# Side-chain changes in a minibinder against a fungal CCA tRNA nucleotidyltransferase

A phenylalanine near the end of the target chain stands out at this site, surrounded by side chains from all three helices of a 63-residue minibinder. The target is a fungal mitochondrial CCA tRNA nucleotidyltransferase, possibly a single domain of it. All structures and binding effects described here are computed, not measured.

Target sequence: MSNISPTLTLNNTETKITDLLKQYTNYYNSSPNTKQPIVLRITGGWVRDKLLGHECHDIDIGIDHLSGVDFAEGLKEYVEKSGNTEALKGSIYKIEKNPDKSKHLETCTTKIYGFDIDFVNLRSESYTEESRIPSIEVGTPEEDALRRDATLNALFYNLSTMEVEDLTGRGLQDLKEGILRTPLEPKKTFLDDPLRCLRLIRFASNYNFKIEENTKKIILYTVFN

Starting binder: NEELRKKIKKYQKELKELKEEGDEEEFQKVLVKLIKTQAKAHGKEPDEDAEEDAKISTKYFMQ

Backbone model:
Amino acid sequence: MSNISPTLTLNNTETKITDLLKQYTNYYNSSPNTKQPIVLRITGGWVRDKLLGHECHDIDIGIDHLSGVDFAEGLKEYVEKSGNTEALKGSIYKIEKNPDKSKHLETCTTKIYGFDIDFVNLRSESYTEESRIPSIEVGTPEEDALRRDATLNALFYNLSTMEVEDLTGRGLQDLKEGILRTPLEPKKTFLDDPLRCLRLIRFASNYNFKIEENTKKIILYTVFN
Amino acid sequence: NEELRKKIKKYQKELKELKEEGDEEEFQKVLVKLIKTQAKAHGKEPDEDAEEDAKISTKYFMQ
């Protein structure tokens, strides 16, 4: 079985956005004050949609080693000093705060070249039997991929390598086959958050995908029992 | 929360019965209630997509 990393074709605006993000990332990583280099990854539905040949104007940027707010603020300063007034034209910085969670996990939403961009740390999630509210912490790319609702929604586009990353190991094949499968065992996934059952059904309906048979059996059990 | 668990079990039983009866409209209404109750049990506000999720899932389960 051959798993060949597919090539993504960026439209003109996406090229401008990724070029800007790479320029700032190189600037940030070259600073003597930077202790740990960062890597940006486009996450979520954008990668899936691009591979399916669909247009997507919502771009989520996952960042290792720096908060989304800190990255976005540094980018704004960088762009303003360079005089690139078109890149952030019409931007409105929206910070989503959660008083029950660490500030370094806050997201920043803004516009870059007219596209909506969310900046956020890569995350891991865990649940305890005592709390049904997840514990969310900074995570590795692998941990972030595993917390996603389906393998085909856990594909990343690495902006340093310009390559698709399939960190669950099944995402590209499942997308090719149109199969919805949880990255982790479905019994645990649905015990942690039963509403994920319904989200998978919505994805199946919206994209005309099939839910993997074992996953489907567990969904039926979870919803009715 | 014990009250929420009891509501969830009640709705799950109702959904089983409504599926067997083929009552799609009532199944969808009870499914909305289940979604909102489960969100509350997880310390969340119901998603704005709860009604649409219920509609799509009802079609899935009733077919």
């Amino acid at each position: 079985m051959s798993n060949i990393s597919p090539t993504l074709t960026l439209n003109n605006t996406e090229t401008k956005i990724t070029d800007l993000l790479k320029q700032y990332t190189n600037y940030y990583n070259s600073s003597p004050n930077t202790k740990q280099p960062i890597v940006l990854r486009i996450t979520g539905g954008w990668v899936r949609d691009k591979l399916l040949g669909h247009e997507c104007h919502d771009i989520d940027i996952g960042i290792d080693h720096l908060s989304g707010v800190d990255f976005a603020e540094g980018l704004k300063e960088y762009v303003e000093k360079s005089g690139n007034t078109e890149a952030l034209k019409g931007s409105i910085y929206k910070i989503e705060k959660n008083p029950d969670k660490s500030k370094h996990l806050e997201t920043c939403t803004t516009k870059i070249y007219g596209f909506d961009i969310d900046f956020v740390n890569l995350r891991s999630e865990s649940y305890t039997e005592e709390s049904r509210i997840p514990s969310i912490e900074v995570g590795t790319p692998e941990e972030d991929a595993l917390r996603r609702d389906a393998t085909l929604n856990a594909l990343f586009y690495n902006l340093s390598t310009m390559e698709v990353e399939d960190l669950t190991g099944r995402g590209l094949q499942d997308l090719k086959e149109g199969i919805l499968r949880t990255p982790l065992e479905p019994k645990k996934t649905f015990l942690d958050d039963p509403l994920r059952c319904l989200r998978l059904i919505r994805f199946a309906s919206n994209y005309n995908f099939k839910i993997e048979e074992n996953t489907k059996k567990i969904i039926l059990y979870t919803v009715f029992n | 929360n014990e009250e929420l668990r009891k509501k969830i079990k009640k709705y799950q039983k109702e959904l089983k019965e409504l599926k067997e009866e083929g009552d799609e409209e009532e199944f969808q209404k009870v499914l909305v209630k289940l979604i909102k109750t489960q969100a509350k049990a997880h310390g969340k506000e119901p998603d704005e997509d709860a009604e649409e999720d219920a509609k799509i899932s009802t079609k899935y389960f009733m077919q």

The phenylalanine, target Phe224, initially meets binder Gln12, Leu15, Lys16, Lys19, Phe27 and Phe61. Binder helices 2 and 3 cover a nonpolar patch comprising target Pro194, Leu195, Leu198 and Ile201, bordered by the charged Arg132, Asp193 and Arg202. Each step is made on, and compared with, the current lead, initially the starting binder.

## Step 1: p.Gln38Lys + p.Asp49Asn

The pair p.Gln38Lys + p.Asp49Asn gives a predicted loss and is discarded. In binder helix 2, Lys38 keeps the glutamine's contact with target Pro194 but not with Leu195. In the following loop, uncharged Asn49 gives up the salt bridge to target Arg202. Binder Ile35 also leaves Leu195, and binder Gln12 and His42 lose hydrogen bonds to the target backbone. Either change could contribute.

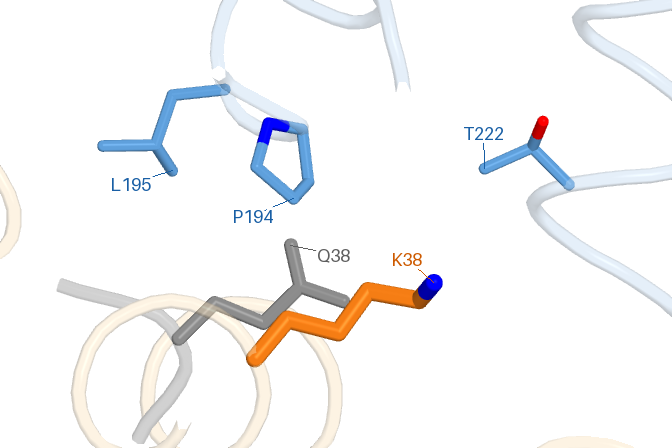
Binder p.Gln38Lys is shown with the old side chain in gray, the new one in orange, and target Pro194, Leu195 and Thr222 in blue. Dashes in these pictures mark polar contacts in a single prediction; the discussion ignores those that don't recur across predictions.

## Step 2: p.Ser57Gly

The change p.Ser57Gly is predicted to be neutral and is not kept. Ser57, in binder helix 3, rests against target Ile201, which glycine hardly reaches. This small contact appears to contribute little.

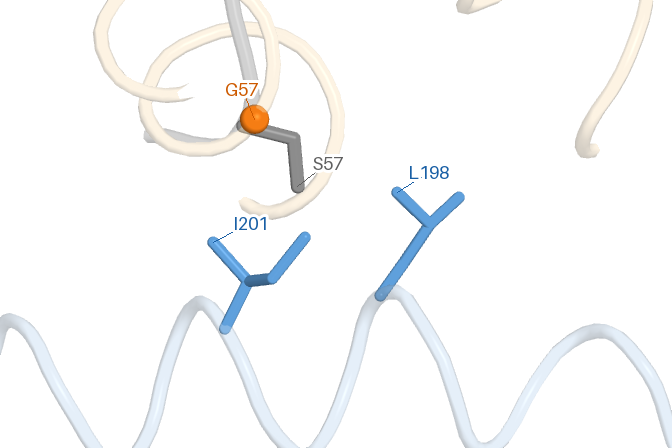
Binder p.Ser57Gly is shown with target Leu198 and Ile201.

## Step 3: p.Gln38Lys

With p.Gln38Lys alone, predicted affinity decreases, and the starting binder remains the current lead. The lysine hydrogen-bonds to the backbone of target Thr222 but again loses Leu195. A charge beside this nonpolar patch probably costs more than the new bond returns, and the loss needs no help from a change at binder position 49.

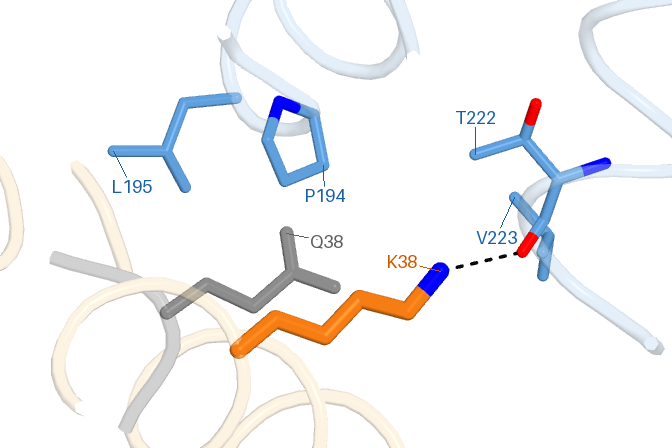
Binder p.Gln38Lys is shown with target Pro194, Leu195, Thr222 and Val223.

## Step 4: p.Ile35Leu + p.Asp53Thr

The modelled interface deteriorates with p.Ile35Leu + p.Asp53Thr, and both are dropped. In binder helix 2, Ile35 spans target Leu195 and Leu198, whereas the differently branched leucine meets only Leu198. In helix 3, Thr53 exchanges the salt bridge to target Arg202 for a hydrogen bond and lies against Leu198 and Arg202. The effects of altered packing and lost charge cannot be separated here.

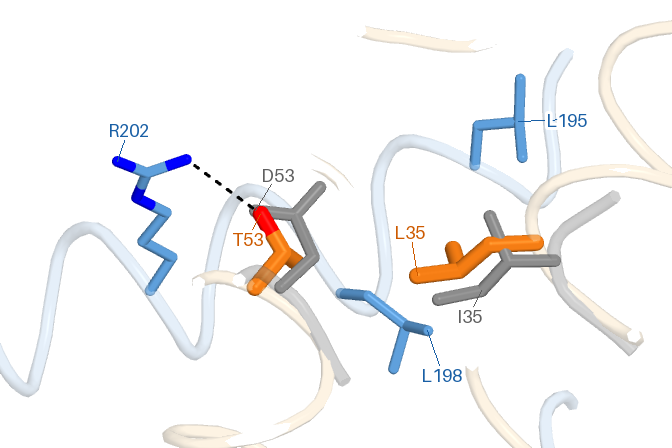
Binder p.Ile35Leu + p.Asp53Thr is shown with target Leu195, Leu198 and Arg202.

## Step 5: p.Arg5Tyr + p.Leu31Ile

Predicted binding is essentially unchanged by p.Arg5Tyr + p.Leu31Ile, so neither is retained. In binder helix 1, Tyr5 reaches target Arg132, where the original arginine has no stable partner. Binder residue 31 only grazes target Leu198 in either form. The added contact brings no evident benefit.

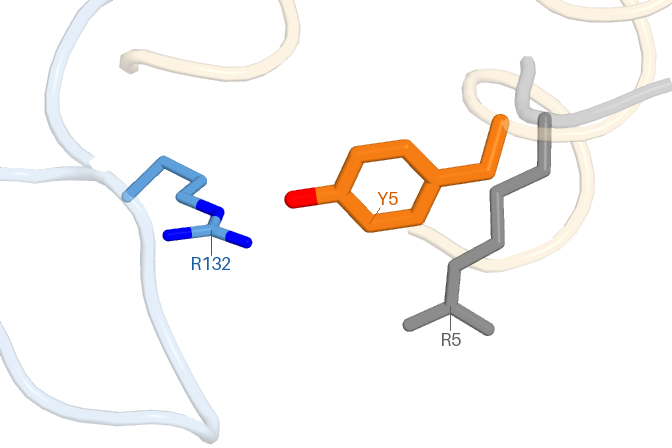
Binder p.Arg5Tyr is shown with target Arg132.

## Step 6: p.Lys19Arg

The change p.Lys19Arg leaves predicted affinity about level, and the current lead stands. Both side chains extend from binder helix 1 to lie against target Phe224, suggesting that either long, basic residue supplies adequate cover for the ring.

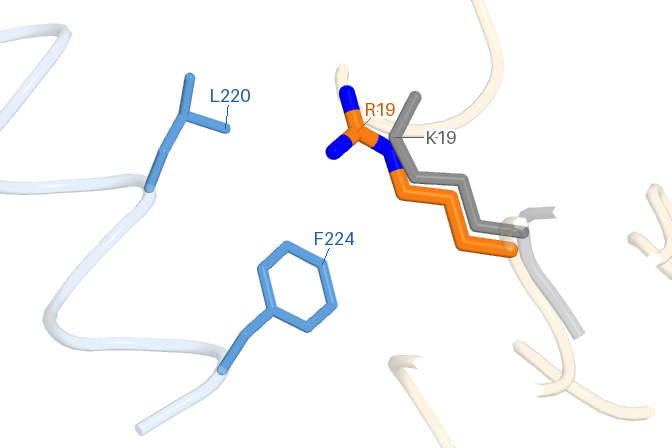
Binder p.Lys19Arg is shown with target Leu220 and Phe224.

## Step 7: p.Gln38Met + p.Phe61Leu

The pair p.Gln38Met + p.Phe61Leu gives a predicted gain and becomes the current lead. Binder Met38 touches target Pro194 and Leu195 as glutamine does, but without a polar amide, which plausibly suits these nonpolar partners. In binder helix 3, Leu61 retains target Ile201 and Val223 and gives up Leu220; its contact with Phe224 appears here but not consistently afterwards.

Binder Gln12 loses its hydrogen bond to target Val223, and binder Ile35 its contact with Leu195. The gain may therefore reflect better-matched chemistry more than additional contacts, although neither change can be credited alone.

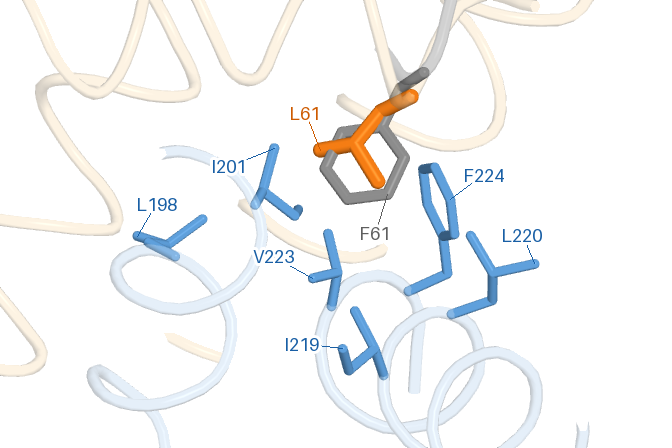
Binder p.Phe61Leu is shown with target residues including Ile201, Leu220, Val223 and Phe224.

## Step 8: p.Asp53Leu

With p.Asp53Leu, predicted affinity increases, and the change joins Met38 and Leu61 in the current lead. Binder Leu53 forfeits the salt bridge to target Arg202 but still lies against that side chain and adds contact with Leu198. Meanwhile, binder Glu52 forms its own bridge to Arg202, and binder Ile35 regains target Leu195.

Leucine probably extends the nonpolar interface while a neighbor takes over the charge pairing. Threonine also reaches Leu198 in step 4, but it is smaller, partly polar and accompanied by another change in an earlier design.

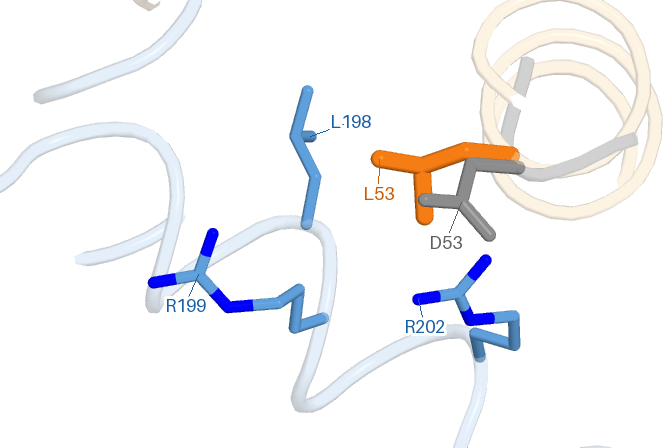
Binder p.Asp53Leu is shown with target Leu198, Arg199 and Arg202.

## Step 9: p.Gln12Arg + p.Leu61Ala

The pair p.Gln12Arg + p.Leu61Ala produces a large predicted loss and is rejected. In binder helix 1, Arg12 preserves the glutamine's contacts and adds a hydrogen bond to the backbone of target Val223. Binder Ala61 touches target Phe224 but no longer reaches Ile201 or Val223. Binder Lys19, Ile35 and His42 also lose contact with target Phe224, Leu195 and Asp193, respectively. Unfilled space at position 61 is a plausible cause, but the new arginine may share responsibility.

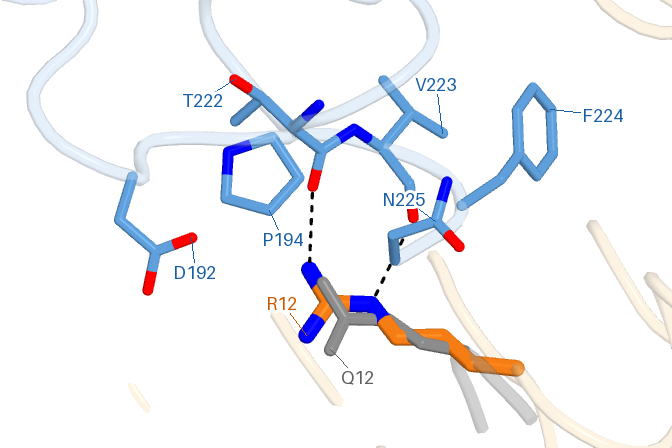
Binder p.Gln12Arg is shown with target residues including Thr222, Val223, Phe224 and Asn225.

## Step 10: p.His42Arg + p.Lys55Arg

Together, p.His42Arg + p.Lys55Arg are predicted to be neutral and are not adopted. In binder helix 2, Arg42 keeps the hydrogen bond to the backbone of target Arg132, adds one to that of Asp192, and forms a salt bridge with Asp193. However, the histidine's packing against target Arg132 and Pro134 disappears, as does the bridge from binder Lys44 to Asp193. These effects may cancel. Binder position 55 has no persistent target contact with either side chain.

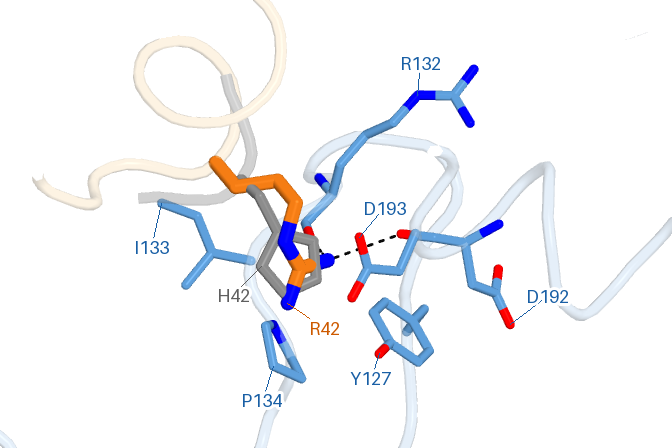
Binder p.His42Arg is shown with target residues including Arg132, Pro134, Asp192 and Asp193.

## Step 11: p.Ile35Phe

Predicted binding stays about the same with p.Ile35Phe, so isoleucine remains. The ring keeps target Leu195 and Leu198 and additionally reaches Pro194, Cys197 and Val223. Among other rearrangements, binder Met38 trades target Leu195 for Thr222. The patch seems to accommodate more bulk, perhaps at the expense of existing packing.

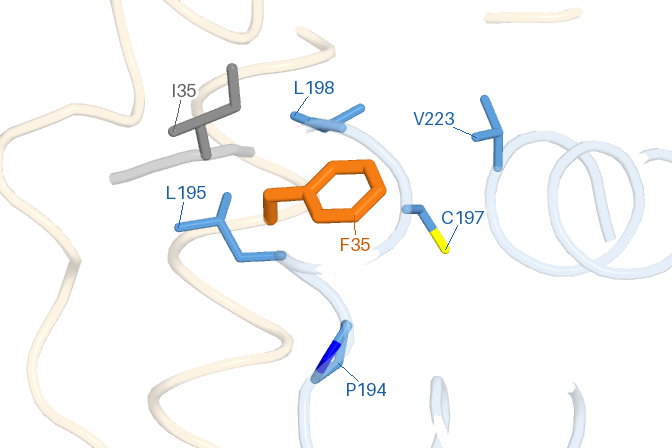
Binder p.Ile35Phe is shown with target Pro194, Leu195, Cys197, Leu198 and Val223.

## Step 12: p.Glu20Lys

The charge reversal p.Glu20Lys is predicted to be neutral and is set aside. Neither residue at this position in binder helix 1 engages the target steadily. Binder Lys16 gains contact with target Phe224 and a hydrogen bond to Asn225, without evident advantage.

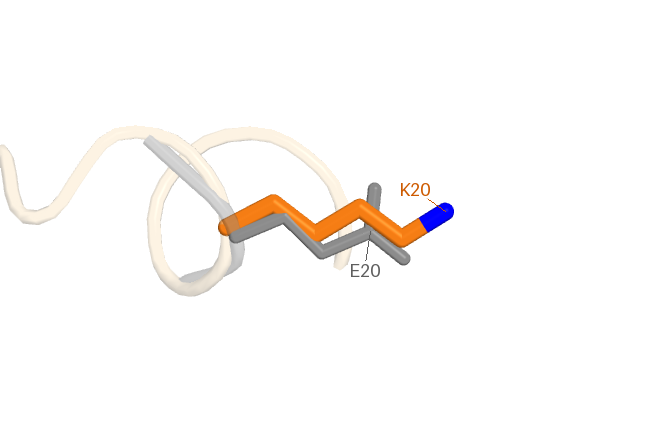
Binder p.Glu20Lys is shown with no target residue near enough to draw.

## Step 13: p.His42Arg + p.Ala50Val

With p.His42Arg + p.Ala50Val, the modelled interface neither improves nor deteriorates appreciably, and the current lead is kept. Binder Arg42 again replaces Lys44 as the partner of target Asp193. Position 50, in binder helix 3, makes no lasting target contact before or after. The bridge from binder Glu52 to target Arg202 is lost, suggesting that it is dispensable in this setting.

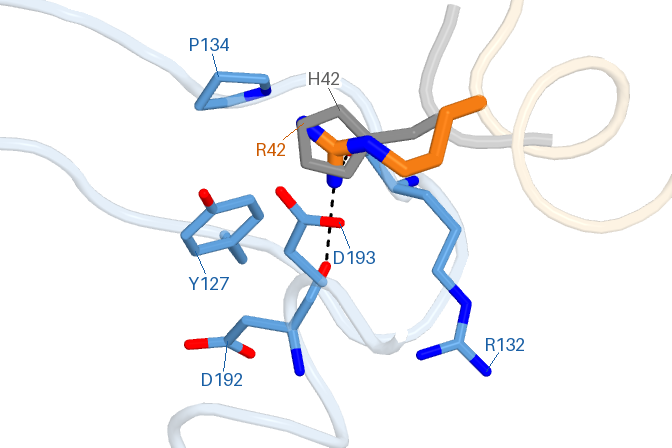
Binder p.His42Arg is shown with target Tyr127, Arg132, Pro134, Asp192 and Asp193.

## Step 14: p.Lys16Arg

The change p.Lys16Arg has little effect on predicted affinity and is not carried forward. In the current lead, binder Lys16 only brushes target Phe224 and Asn225. Arginine lies against Phe224 and hydrogen-bonds to its backbone, so the contacts do not explain the lack of benefit.

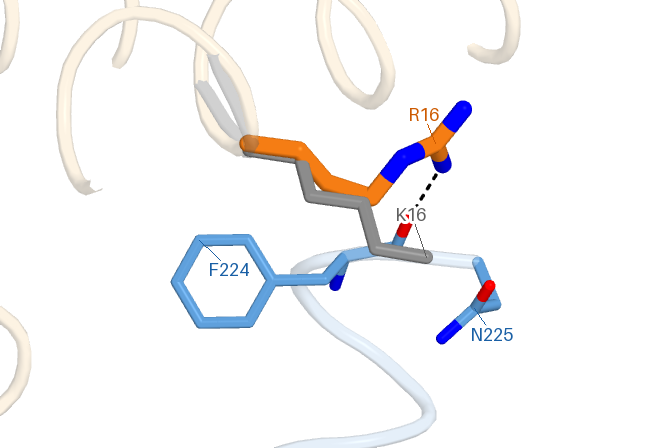
Binder p.Lys16Arg is shown with target Phe224 and Asn225.

## Step 15: p.His42Arg

On its own, p.His42Arg leaves predicted binding essentially unchanged, and histidine stays. The arginine retains the contacts with target Arg132, loses Pro134 and forms a salt bridge with Asp193. Binder Lys44 loses both its bridge to Asp193 and its proximity to the like-charged target Arg199. As in steps 10 and 13, one ion pair appears simply to replace another.

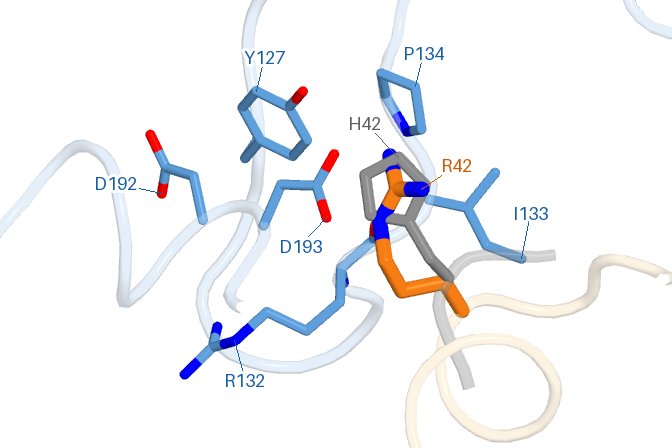
Binder p.His42Arg is shown with target residues including Arg132, Pro134 and Asp193.

## The design carrying p.Gln38Met + p.Asp53Leu + p.Phe61Leu

The best design overall is that of step 8, whose three changes amount to a large predicted gain over the start. Its interface is modelled with confidence.

Final binder: NEELRKKIKKYQKELKELKEEGDEEEFQKVLVKLIKTMAKAHGKEPDEDAEELAKISTKYLMQ

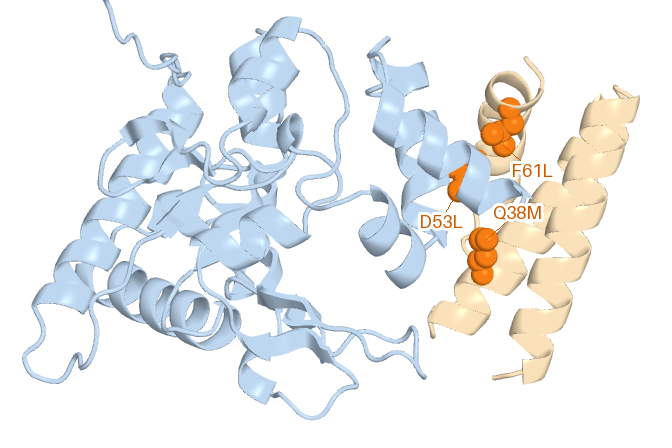
The final complex is shown with the target in pale blue, the binder in pale orange, and the side chains from p.Gln38Met + p.Asp53Leu + p.Phe61Leu as orange spheres.

## What the target wants from a binder

The predictions favor nonpolar side chains over the target's nonpolar patch: binder Ile35 on Leu195 and Leu198, Met38 on Pro194 and Leu195, Leu53 on Leu198 and alongside Arg202, and Leu61 on Ile201 and Val223. Only Leu53 shows a predicted benefit as a single change; Met38 and Leu61 are supported as a pair.

Around this core, the favored model covers target Phe224 with binder Gln12, Leu15, Lys19 and Phe27, and target Ile201 with binder Ser57 and Tyr60. Acidic binder residues 49 and 52 pair with target Arg202, while binder His42 and Lys44 engage target Arg132 and Asp193. Several of these positions are never varied, so their importance is inferred from contacts alone.

The predictions argue against lysine at binder position 38 and against the combinations p.Ile35Leu + p.Asp53Thr and, most strongly, p.Gln12Arg + p.Leu61Ala. They tolerate, but do not reward, phenylalanine at 35 or arginine at 16, 19 or 42. Overall, they favor matching side-chain chemistry to the nonpolar patch over simply adding contacts.